Designing an antibody against the RUN domain of sorting nexin-29

How does an antibody hold on to a helical surface where acidic and basic side chains sit among small polar groups and a few hydrophobic ones? Covering charged groups strips away their water, and the new contacts have to repay that cost. This is the problem posed by a site on the RUN domain of human sorting nexin-29, and the binder facing it is an antibody Fv.

Target sequence: SDSDSRVTCLCAQFEAVLQHGLKRSRGLALTAAAIKQAAGFASKTETEPVFWYYVKEVLNKHELQRFYSLRHIASDVGRGRAWLRCALNEHSLERYLHMLLADRCRLSTFYEDWSFVMDEERSSMLPTMAAGLNSILFAINIDNK

Starting antibody: VH: QVQLQESGPGLVKPSETLSLTCTVSGFSDSGYSWHWVRQAPGKGLEWLGVIINTIIPVYNTPFTSRLTISVDTSKNQFSLKLSSVTAADTAVYYCARSRRSQMTHWGQGTLVTVSS VL: EIVLTQSPDFQSVTPKEKVTITCRASQSISKFLHWYQQKPDQSPKLLIKHASKLLSGIPSRFSGSGSGTDFTLTINSLEAEDAATYYCQQYLQRPRTFGQGTKLEIK

This is the structural model for those sequences.
Amino acid sequence: SDSDSRVTCLCAQFEAVLQHGLKRSRGLALTAAAIKQAAGFASKTETEPVFWYYVKEVLNKHELQRFYSLRHIASDVGRGRAWLRCALNEHSLERYLHMLLADRCRLSTFYEDWSFVMDEERSSMLPTMAAGLNSILFAINIDNK
Amino acid sequence: QVQLQESGPGLVKPSETLSLTCTVSGFSDSGYSWHWVRQAPGKGLEWLGVIINTIIPVYNTPFTSRLTISVDTSKNQFSLKLSSVTAADTAVYYCARSRRSQMTHWGQGTLVTVSS
Amino acid sequence: EIVLTQSPDFQSVTPKEKVTITCRASQSISKFLHWYQQKPDQSPKLLIKHASKLLSGIPSRFSGSGSGTDFTLTINSLEAEDAATYYCQQYLQRPRTFGQGTKLEIK
């Protein structure tokens, strides 16, 4: 209903922010595999980046095992979404956003210079926005197909 | 075109509060960071602090107890207050605007002398 | 706090010569370094961003290089108007810090 729709919209907005400006390939512009894909192979989702690729850099082994052990989540897109919903449920999103934004060297290896998260002025408000959500009790199912 | 201009007293007595204002043509209350930087006579540049997005102040470590940076959006101004000044605070004070960590717009600077 | 140490502090230079200024960081800052030019009685001017990218309107005789802890500003074929003090500034973290400056004067 309205509450579910607002939660879905909220998750979509945070996802869009974390997805914006992700690099297709870290470091060099092209690899041999990327060159073969550019030469007309059937497109595969392995070349499209997902924000889970960066999020997992701030998770410890136990947290990673948690998300890779979800029974109904088979994709890295799904793991990123599960993480986000879990962070809302557990009121940990502010802490994670501080961790994700703190290491500018690591950010720059995953994100283009024009990305939202590399925008120092606008991205600095993300942890504050997440802190404002701490008074809301979320009970979102994180292991959905 | 964004233009920044510092203003305030050129002479401040020791132990008093140094107060400066930066007036900004083309001011925006979002998307920019607003800095204060100073330069003692014959010395290098010293970053004092910033107010990010007009909301989040961050101060250089030696100044955390003495420095306040604030914004008055109705007047298109941001300000510096530095308490308990000594002769060591004599410097040219610059205001500057940055976007994506690039300080591309600077005021002309104003000399503040701390003397009896 | 990240300390930036420039070398030399002062250099007397001849027009048309190549000039090299160095900046060394107390810890790795990747390429998160800017170079500023400050002419006498003027405010600083951002010259090179992100270690090596010239800002619009900056003459091509200026270049920057380096990564990690060691950075170089080079002026290829010095002009008289290049007499100024040059500062490196790191933007990896807050507080922002400047090098102590390198003053270039014309012989």

Residues are numbered sequentially along each chain, without an antibody numbering scheme. All structures and outcomes here come from computation, and none has been measured in an experiment. Each design makes one edit to the parent, which is the best design so far and at first the starting antibody.

What happens with R to A at heavy-chain position 100, in CDR-H3?

Prediction: The design is predicted to bind far more weakly, and the parent stays. The arginine forms a salt bridge with target D119, lies against D119 and W114, and hydrogen-bonds to the backbone of D113 and W114, while its own backbone bonds to target E121. With alanine, the complex cannot be modelled reliably, which suggests that the long, charged side chain is an anchor.

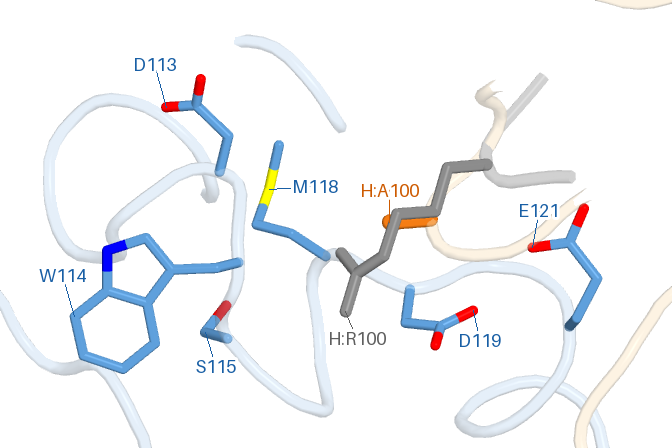
R to A at heavy-chain position 100, with the old side chain in gray, the new one in orange and target residues, including D113, W114 and D119, in blue. In every panel, a dashed line is a polar contact in that particular model; the text counts only contacts that most of the models share.

What does L to H at light-chain position 92, in CDR-L3, do?

Prediction: Computed binding is about the same, so the edit is dropped. Leucine only grazes target R104 and C105. Histidine rests against both and against D103, and hydrogen-bonds to the C105 backbone. Contacts lost elsewhere with target E120 and E121 may offset this closer fit.

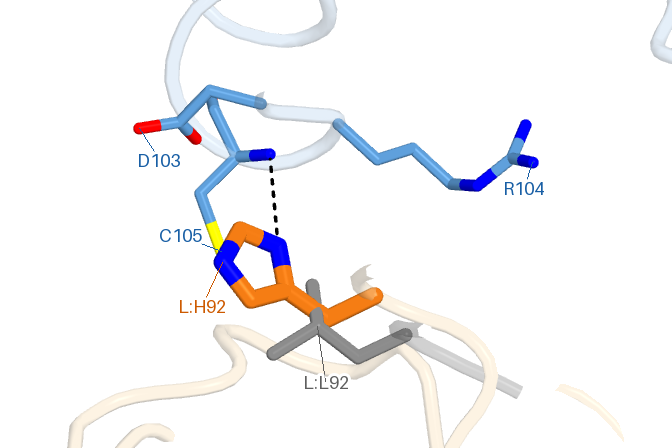
L to H at light-chain position 92, beside target D103, R104 and C105.

How does I to N at heavy-chain position 52, in CDR-H2, fare?

Prediction: Binding is predicted to hold level, and the parent is retained. Isoleucine's contact with target E121 gives way to a hydrogen bond from asparagine to target S124. Heavy-chain S98 and S101 gain bonds to E121 as heavy-chain R99 loses its salt bridge there, apparently an even trade.

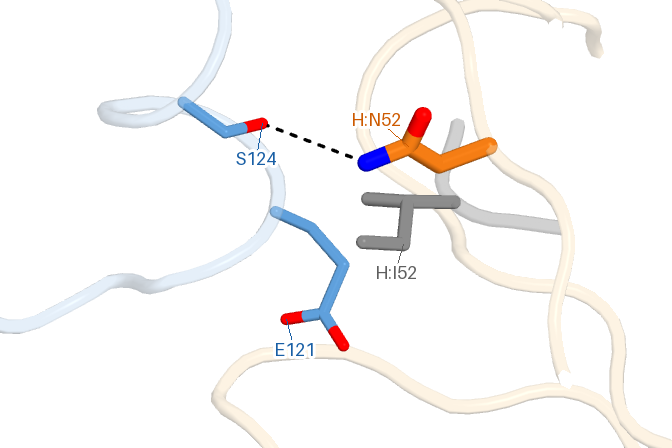
I to N at heavy-chain position 52, with target E121 and S124.

What about F to D at light-chain position 32, in CDR-L1?

Prediction: This edit is predicted to diminish binding and is discarded. The phenylalanine ring lies against target R104 and C105, whereas aspartate hardly reaches R104 and M118. An acid might seem a natural partner for R104, but no salt bridge appears. This patch probably suits a broad, nonpolar face better.

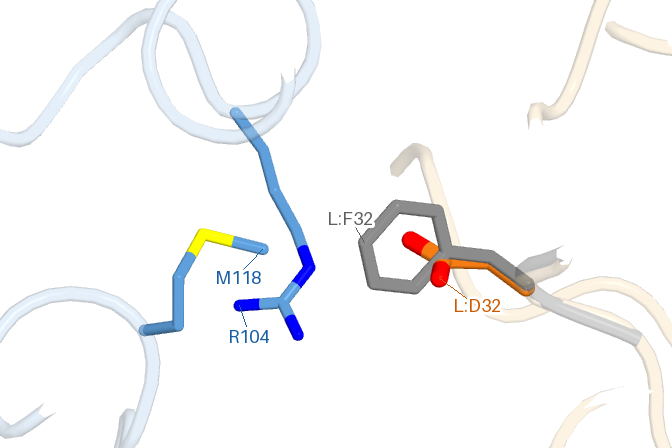
F to D at light-chain position 32, near target R104 and M118, with the old binder laid onto the new pose.

What follows from R to H at heavy-chain position 99, in CDR-H3?

Prediction: The antibody is predicted to bind more weakly, so arginine stays. Its salt bridges with target D119 and E121 dwindle to glancing contacts, and heavy-chain S33 and R100 lose hydrogen bonds, although others form. Histidine, shorter and mostly neutral, seems to give up the charge pairing without making a firm contact of its own.

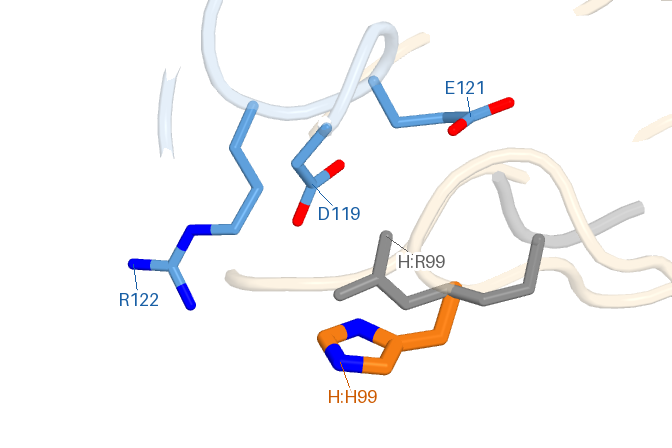
R to H at heavy-chain position 99, with target D119, E121 and R122.

How does binding respond to N to D at heavy-chain position 53, in CDR-H2?

Prediction: The edit is predicted to diminish binding and is not kept. Asparagine brushes target E121 and M125, while aspartate settles against M125 and forms a salt bridge with target R122. However, heavy-chain R99 loses its bridge to target D119, and heavy-chain I55 leaves M125. The new charge pair may cost more nearby than it earns.

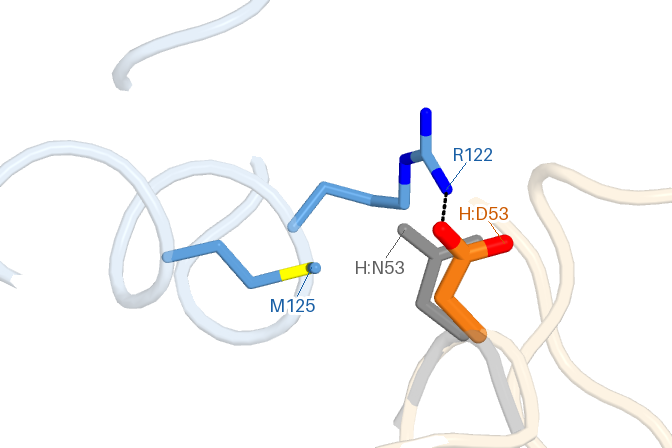
N to D at heavy-chain position 53, near target R122 and M125, with the old binder laid onto the new pose.

What comes of R to H at heavy-chain position 100?

Prediction: Weaker binding is predicted, and the parent stands. Histidine still touches target D119 and keeps the backbone bond to target E121, but the salt bridge and the bonds to the target backbone at D113 and W114 disappear. Those interactions likely need arginine's reach and charged tip.

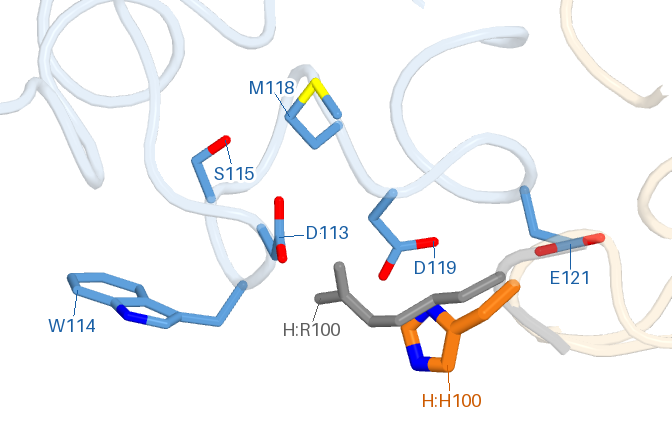
R to H at heavy-chain position 100, with target D113, W114, D119 and E121.

What is the effect of K to M at light-chain position 53, in CDR-L2?

Prediction: Modelled binding is essentially unchanged, and lysine remains. Its salt bridge with target D113 is lost, and methionine finds no lasting contact. The bridge appears to contribute little, as is common for charge pairs exposed to water.

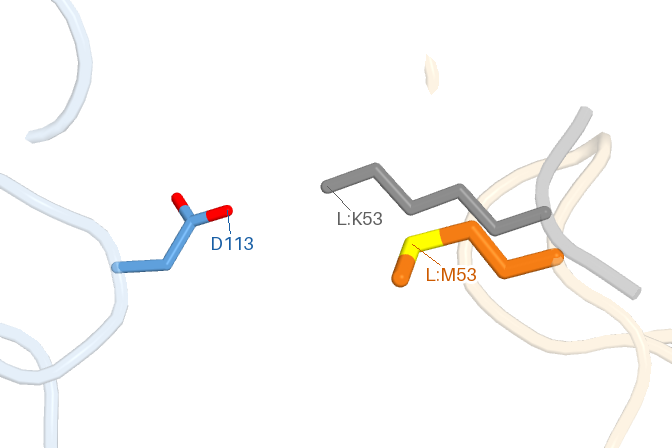
K to M at light-chain position 53, with target D113.

And K to R at light-chain position 53?

Prediction: The design is predicted to bind about as well as the parent and does not replace it. Arginine preserves the salt bridge with target D113. Since keeping and removing the charge give similar results, this position seems tolerant.

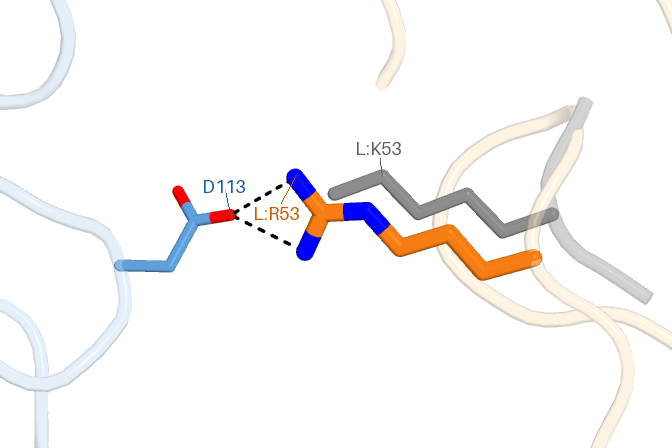
K to R at light-chain position 53, with target D113.

What does G to L at heavy-chain position 31, in CDR-H1, do?

Prediction: No real change in binding is expected, so glycine stays. Glycine skims target E121, and leucine extends to lie against target R122. Meanwhile heavy-chain I55 loses contact with target M125, which may cancel any benefit.

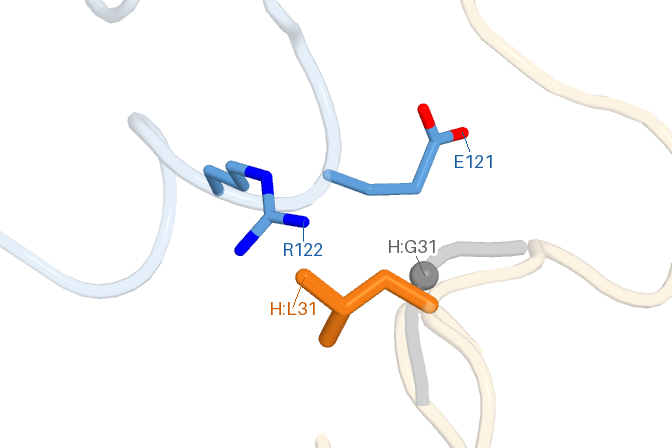
G to L at heavy-chain position 31, beside target E121 and R122.

How does I to M at heavy-chain position 56, in CDR-H2, fare?

Prediction: The design is predicted to bind more weakly and is set aside. Isoleucine sits against target S124, which methionine only brushes. In this pose, the flexible side chain seems to find no snug place to replace the lost contact.

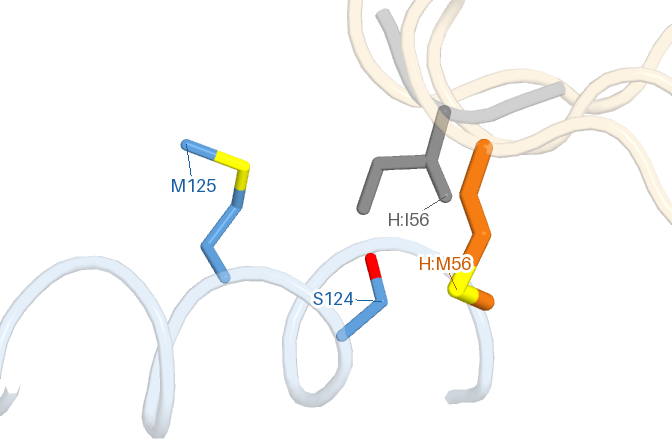
I to M at heavy-chain position 56, with target S124 and M125.

What happens with R to N at heavy-chain position 99?

Prediction: Predicted binding stays about level, and the parent is unchanged. Asparagine gives up the salt bridges with target D119 and E121, but it hydrogen-bonds to target R122, whose positive charge lies close to the parent's arginine. The heavy-chain G31 backbone also bonds to R122. These bonds, which histidine does not bring, may make up for the missing bridges.

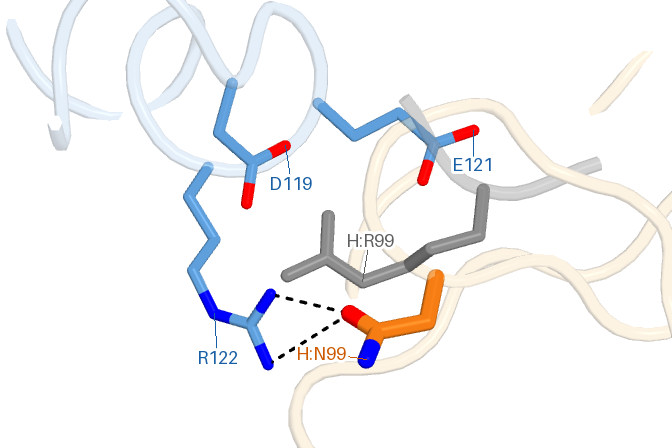
R to N at heavy-chain position 99, with target D119, E121 and R122.

What about I to H at heavy-chain position 52?

Prediction: The edit is predicted to leave binding much as it is and is not adopted. Histidine keeps the contact with target E121, bonds to its backbone and reaches target M125. Heavy-chain I55, R99 and R100 each give up an interaction, so the gains and losses plausibly balance.

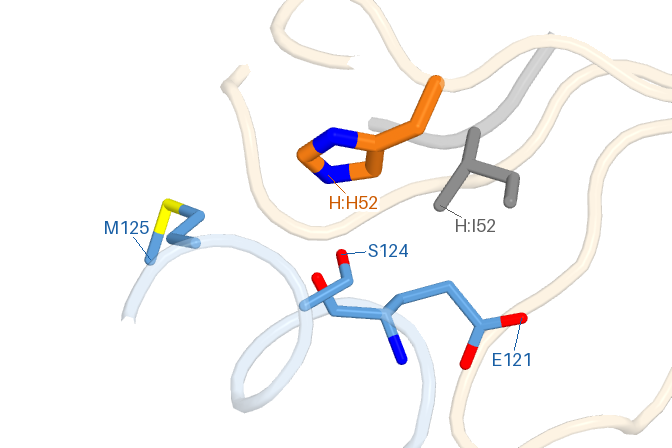
I to H at heavy-chain position 52, with target E121, S124 and M125.

What comes of I to Q at heavy-chain position 56?

Prediction: Glutamine is predicted to diminish binding, so the parent stays. The contact with target S124 vanishes with nothing stable in its place, and heavy-chain I52 and I55 come away from target E121 and M125. A polar side chain without a partner may loosen this part of the loop.

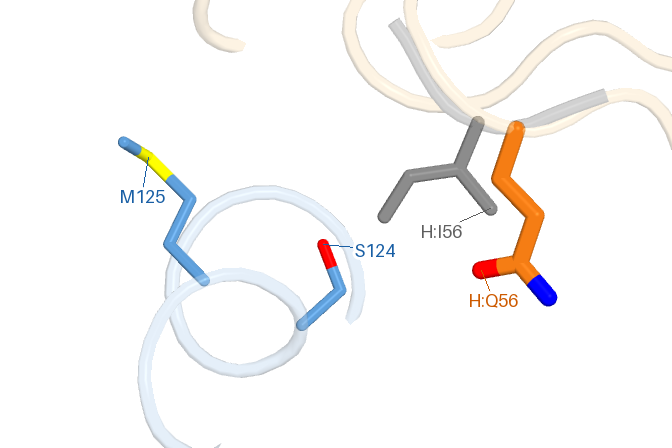
I to Q at heavy-chain position 56, with target S124 and M125.

What is the effect of L to A at light-chain position 92?

Prediction: The edit is predicted to boost binding, and this design becomes the parent. Where leucine grazes target R104 and C105, alanine makes a hydrogen bond from its backbone to that of R104. The backbone of light-chain Y91 also gains a bond to R104. A smaller side chain probably lets the main chain of CDR-L3 approach the target.

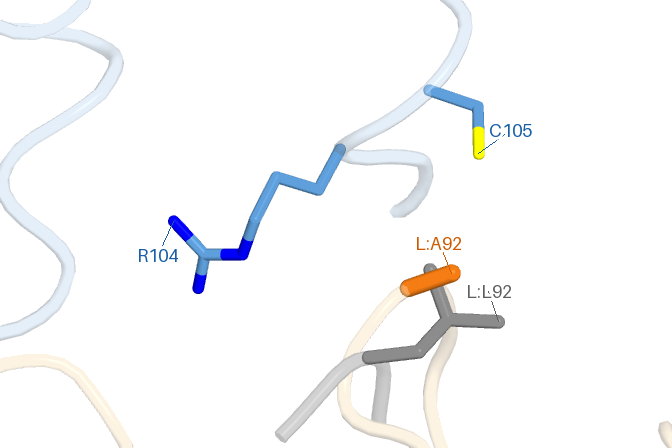
L to A at light-chain position 92, beside target R104 and C105.

On this parent, what does I to M at heavy-chain position 56 do?

Prediction: The design is predicted to bind more tightly and becomes the parent, carrying both edits. Isoleucine contacts target S124, while methionine now lies against target H98, S124 and P127. The same edit is predicted to diminish binding in the starting antibody, so its value depends on light-chain A92. That alanine may shift the pose enough to bring these residues within methionine's reach.

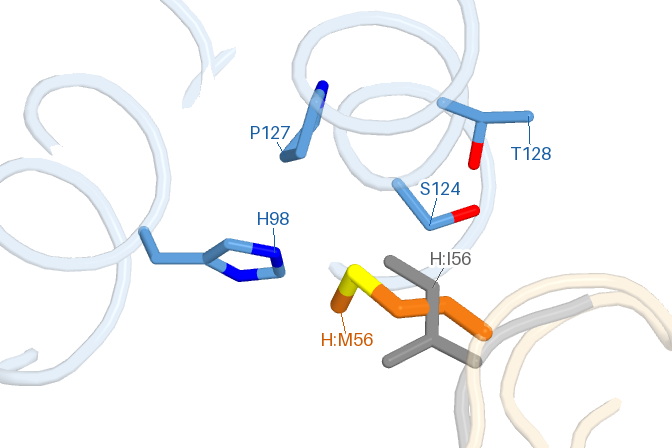
I to M at heavy-chain position 56, with target H98, S124, P127 and T128.

How does binding respond to Q to F at light-chain position 93, in CDR-L3?

Prediction: Computed binding hardly moves, and the edit is left out. Glutamine lightly touches target A102 and D103, whereas phenylalanine rests against D103 and C105. The contacts do not explain why the closer fit brings no gain.

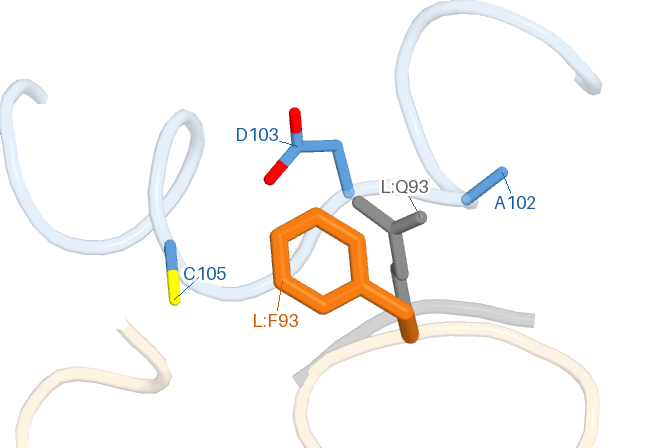
Q to F at light-chain position 93, with target A102, D103 and C105.

What follows from R to W at light-chain position 94, in CDR-L3?

Prediction: Tryptophan is predicted to boost binding slightly, and the design becomes the parent. Arginine, which pairs with target E120 in the starting antibody, by this stage lies against target A102. Tryptophan only skims both, and heavy-chain I52 and S101 lose contacts with E120. Nothing in these contacts accounts for the small gain.

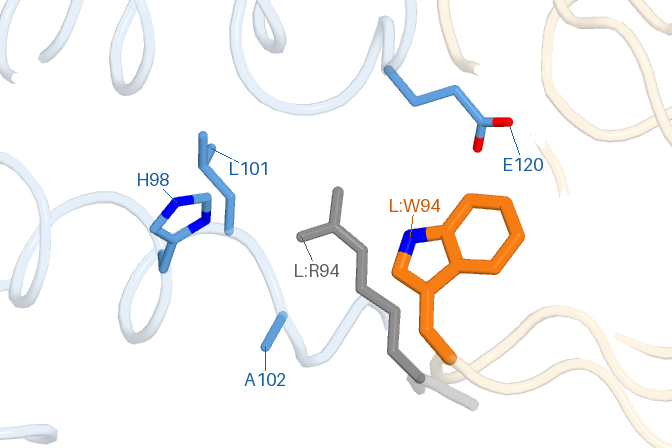
R to W at light-chain position 94, with target H98, L101, A102 and E120.

What happens with F to H at light-chain position 32?

Prediction: The antibody is predicted to bind more weakly, so phenylalanine stays. Histidine keeps the contacts with target R104 and C105 but loses S108, and the hydrogen bonds from heavy-chain S101 and light-chain Y91 to R104 disappear. As with aspartate, a smaller and more polar side chain seems to cover this patch less well.

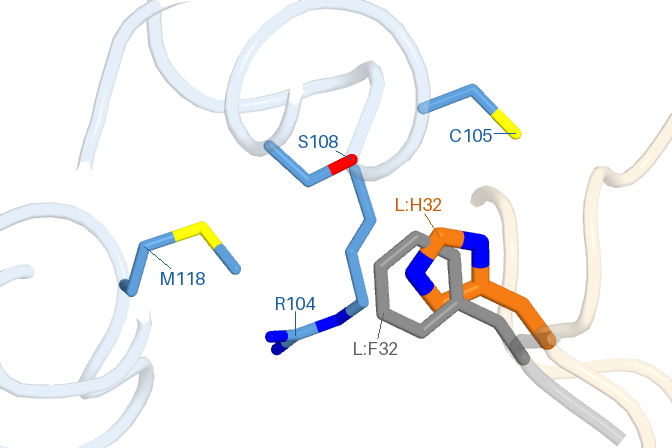
F to H at light-chain position 32, with target R104, C105 and S108.

The best design overall combines L to A at light-chain position 92, I to M at heavy-chain position 56 and R to W at light-chain position 94. It is predicted to bind far more tightly than the starting antibody, and its interface is modelled with confidence.

Final antibody: VH: QVQLQESGPGLVKPSETLSLTCTVSGFSDSGYSWHWVRQAPGKGLEWLGVIINTIMPVYNTPFTSRLTISVDTSKNQFSLKLSSVTAADTAVYYCARSRRSQMTHWGQGTLVTVSS VL: EIVLTQSPDFQSVTPKEKVTITCRASQSISKFLHWYQQKPDQSPKLLIKHASKLLSGIPSRFSGSGSGTDFTLTINSLEAEDAATYYCQQYAQWPRTFGQGTKLEIK

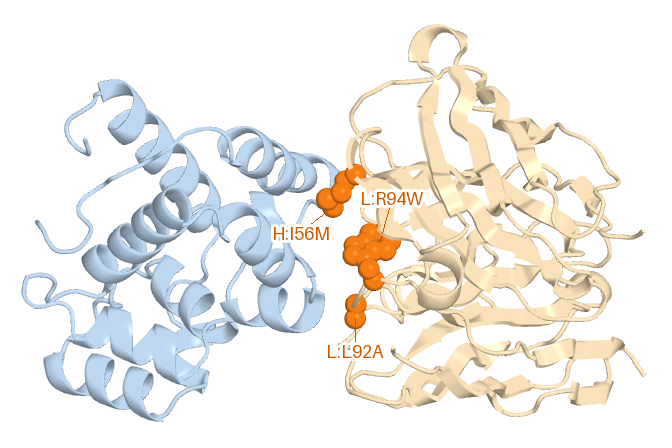
The whole final complex, with the target in pale blue, the antibody in pale orange and the side chains that differ from the start as orange spheres.

What, then, does this target want from a binder? The predictions favor positive charges and hydrogen-bond donors facing target D119, E120 and E121. Arginine at heavy-chain position 100 is the clearest need, supported by heavy-chain S33, R99 and S101 and light-chain R96. Heavy-chain position 99 also accepts asparagine, which bonds to target R122.

Around target R104, they favor phenylalanine at light-chain position 32 and a small alanine at light-chain position 92, where the backbone does the bonding. With that alanine present, they prefer methionine at heavy-chain position 56, although it retains only its contact with target S124 in the final model. Tryptophan at light-chain position 94 adds a little, while heavy-chain positions 31 and 52 and light-chain positions 53 and 93 tolerate the edits tried.

The predictions argue against shortening heavy-chain R100, against histidine at heavy-chain position 99 or aspartate at heavy-chain position 53, and against polar replacements at light-chain position 32 or heavy-chain position 56.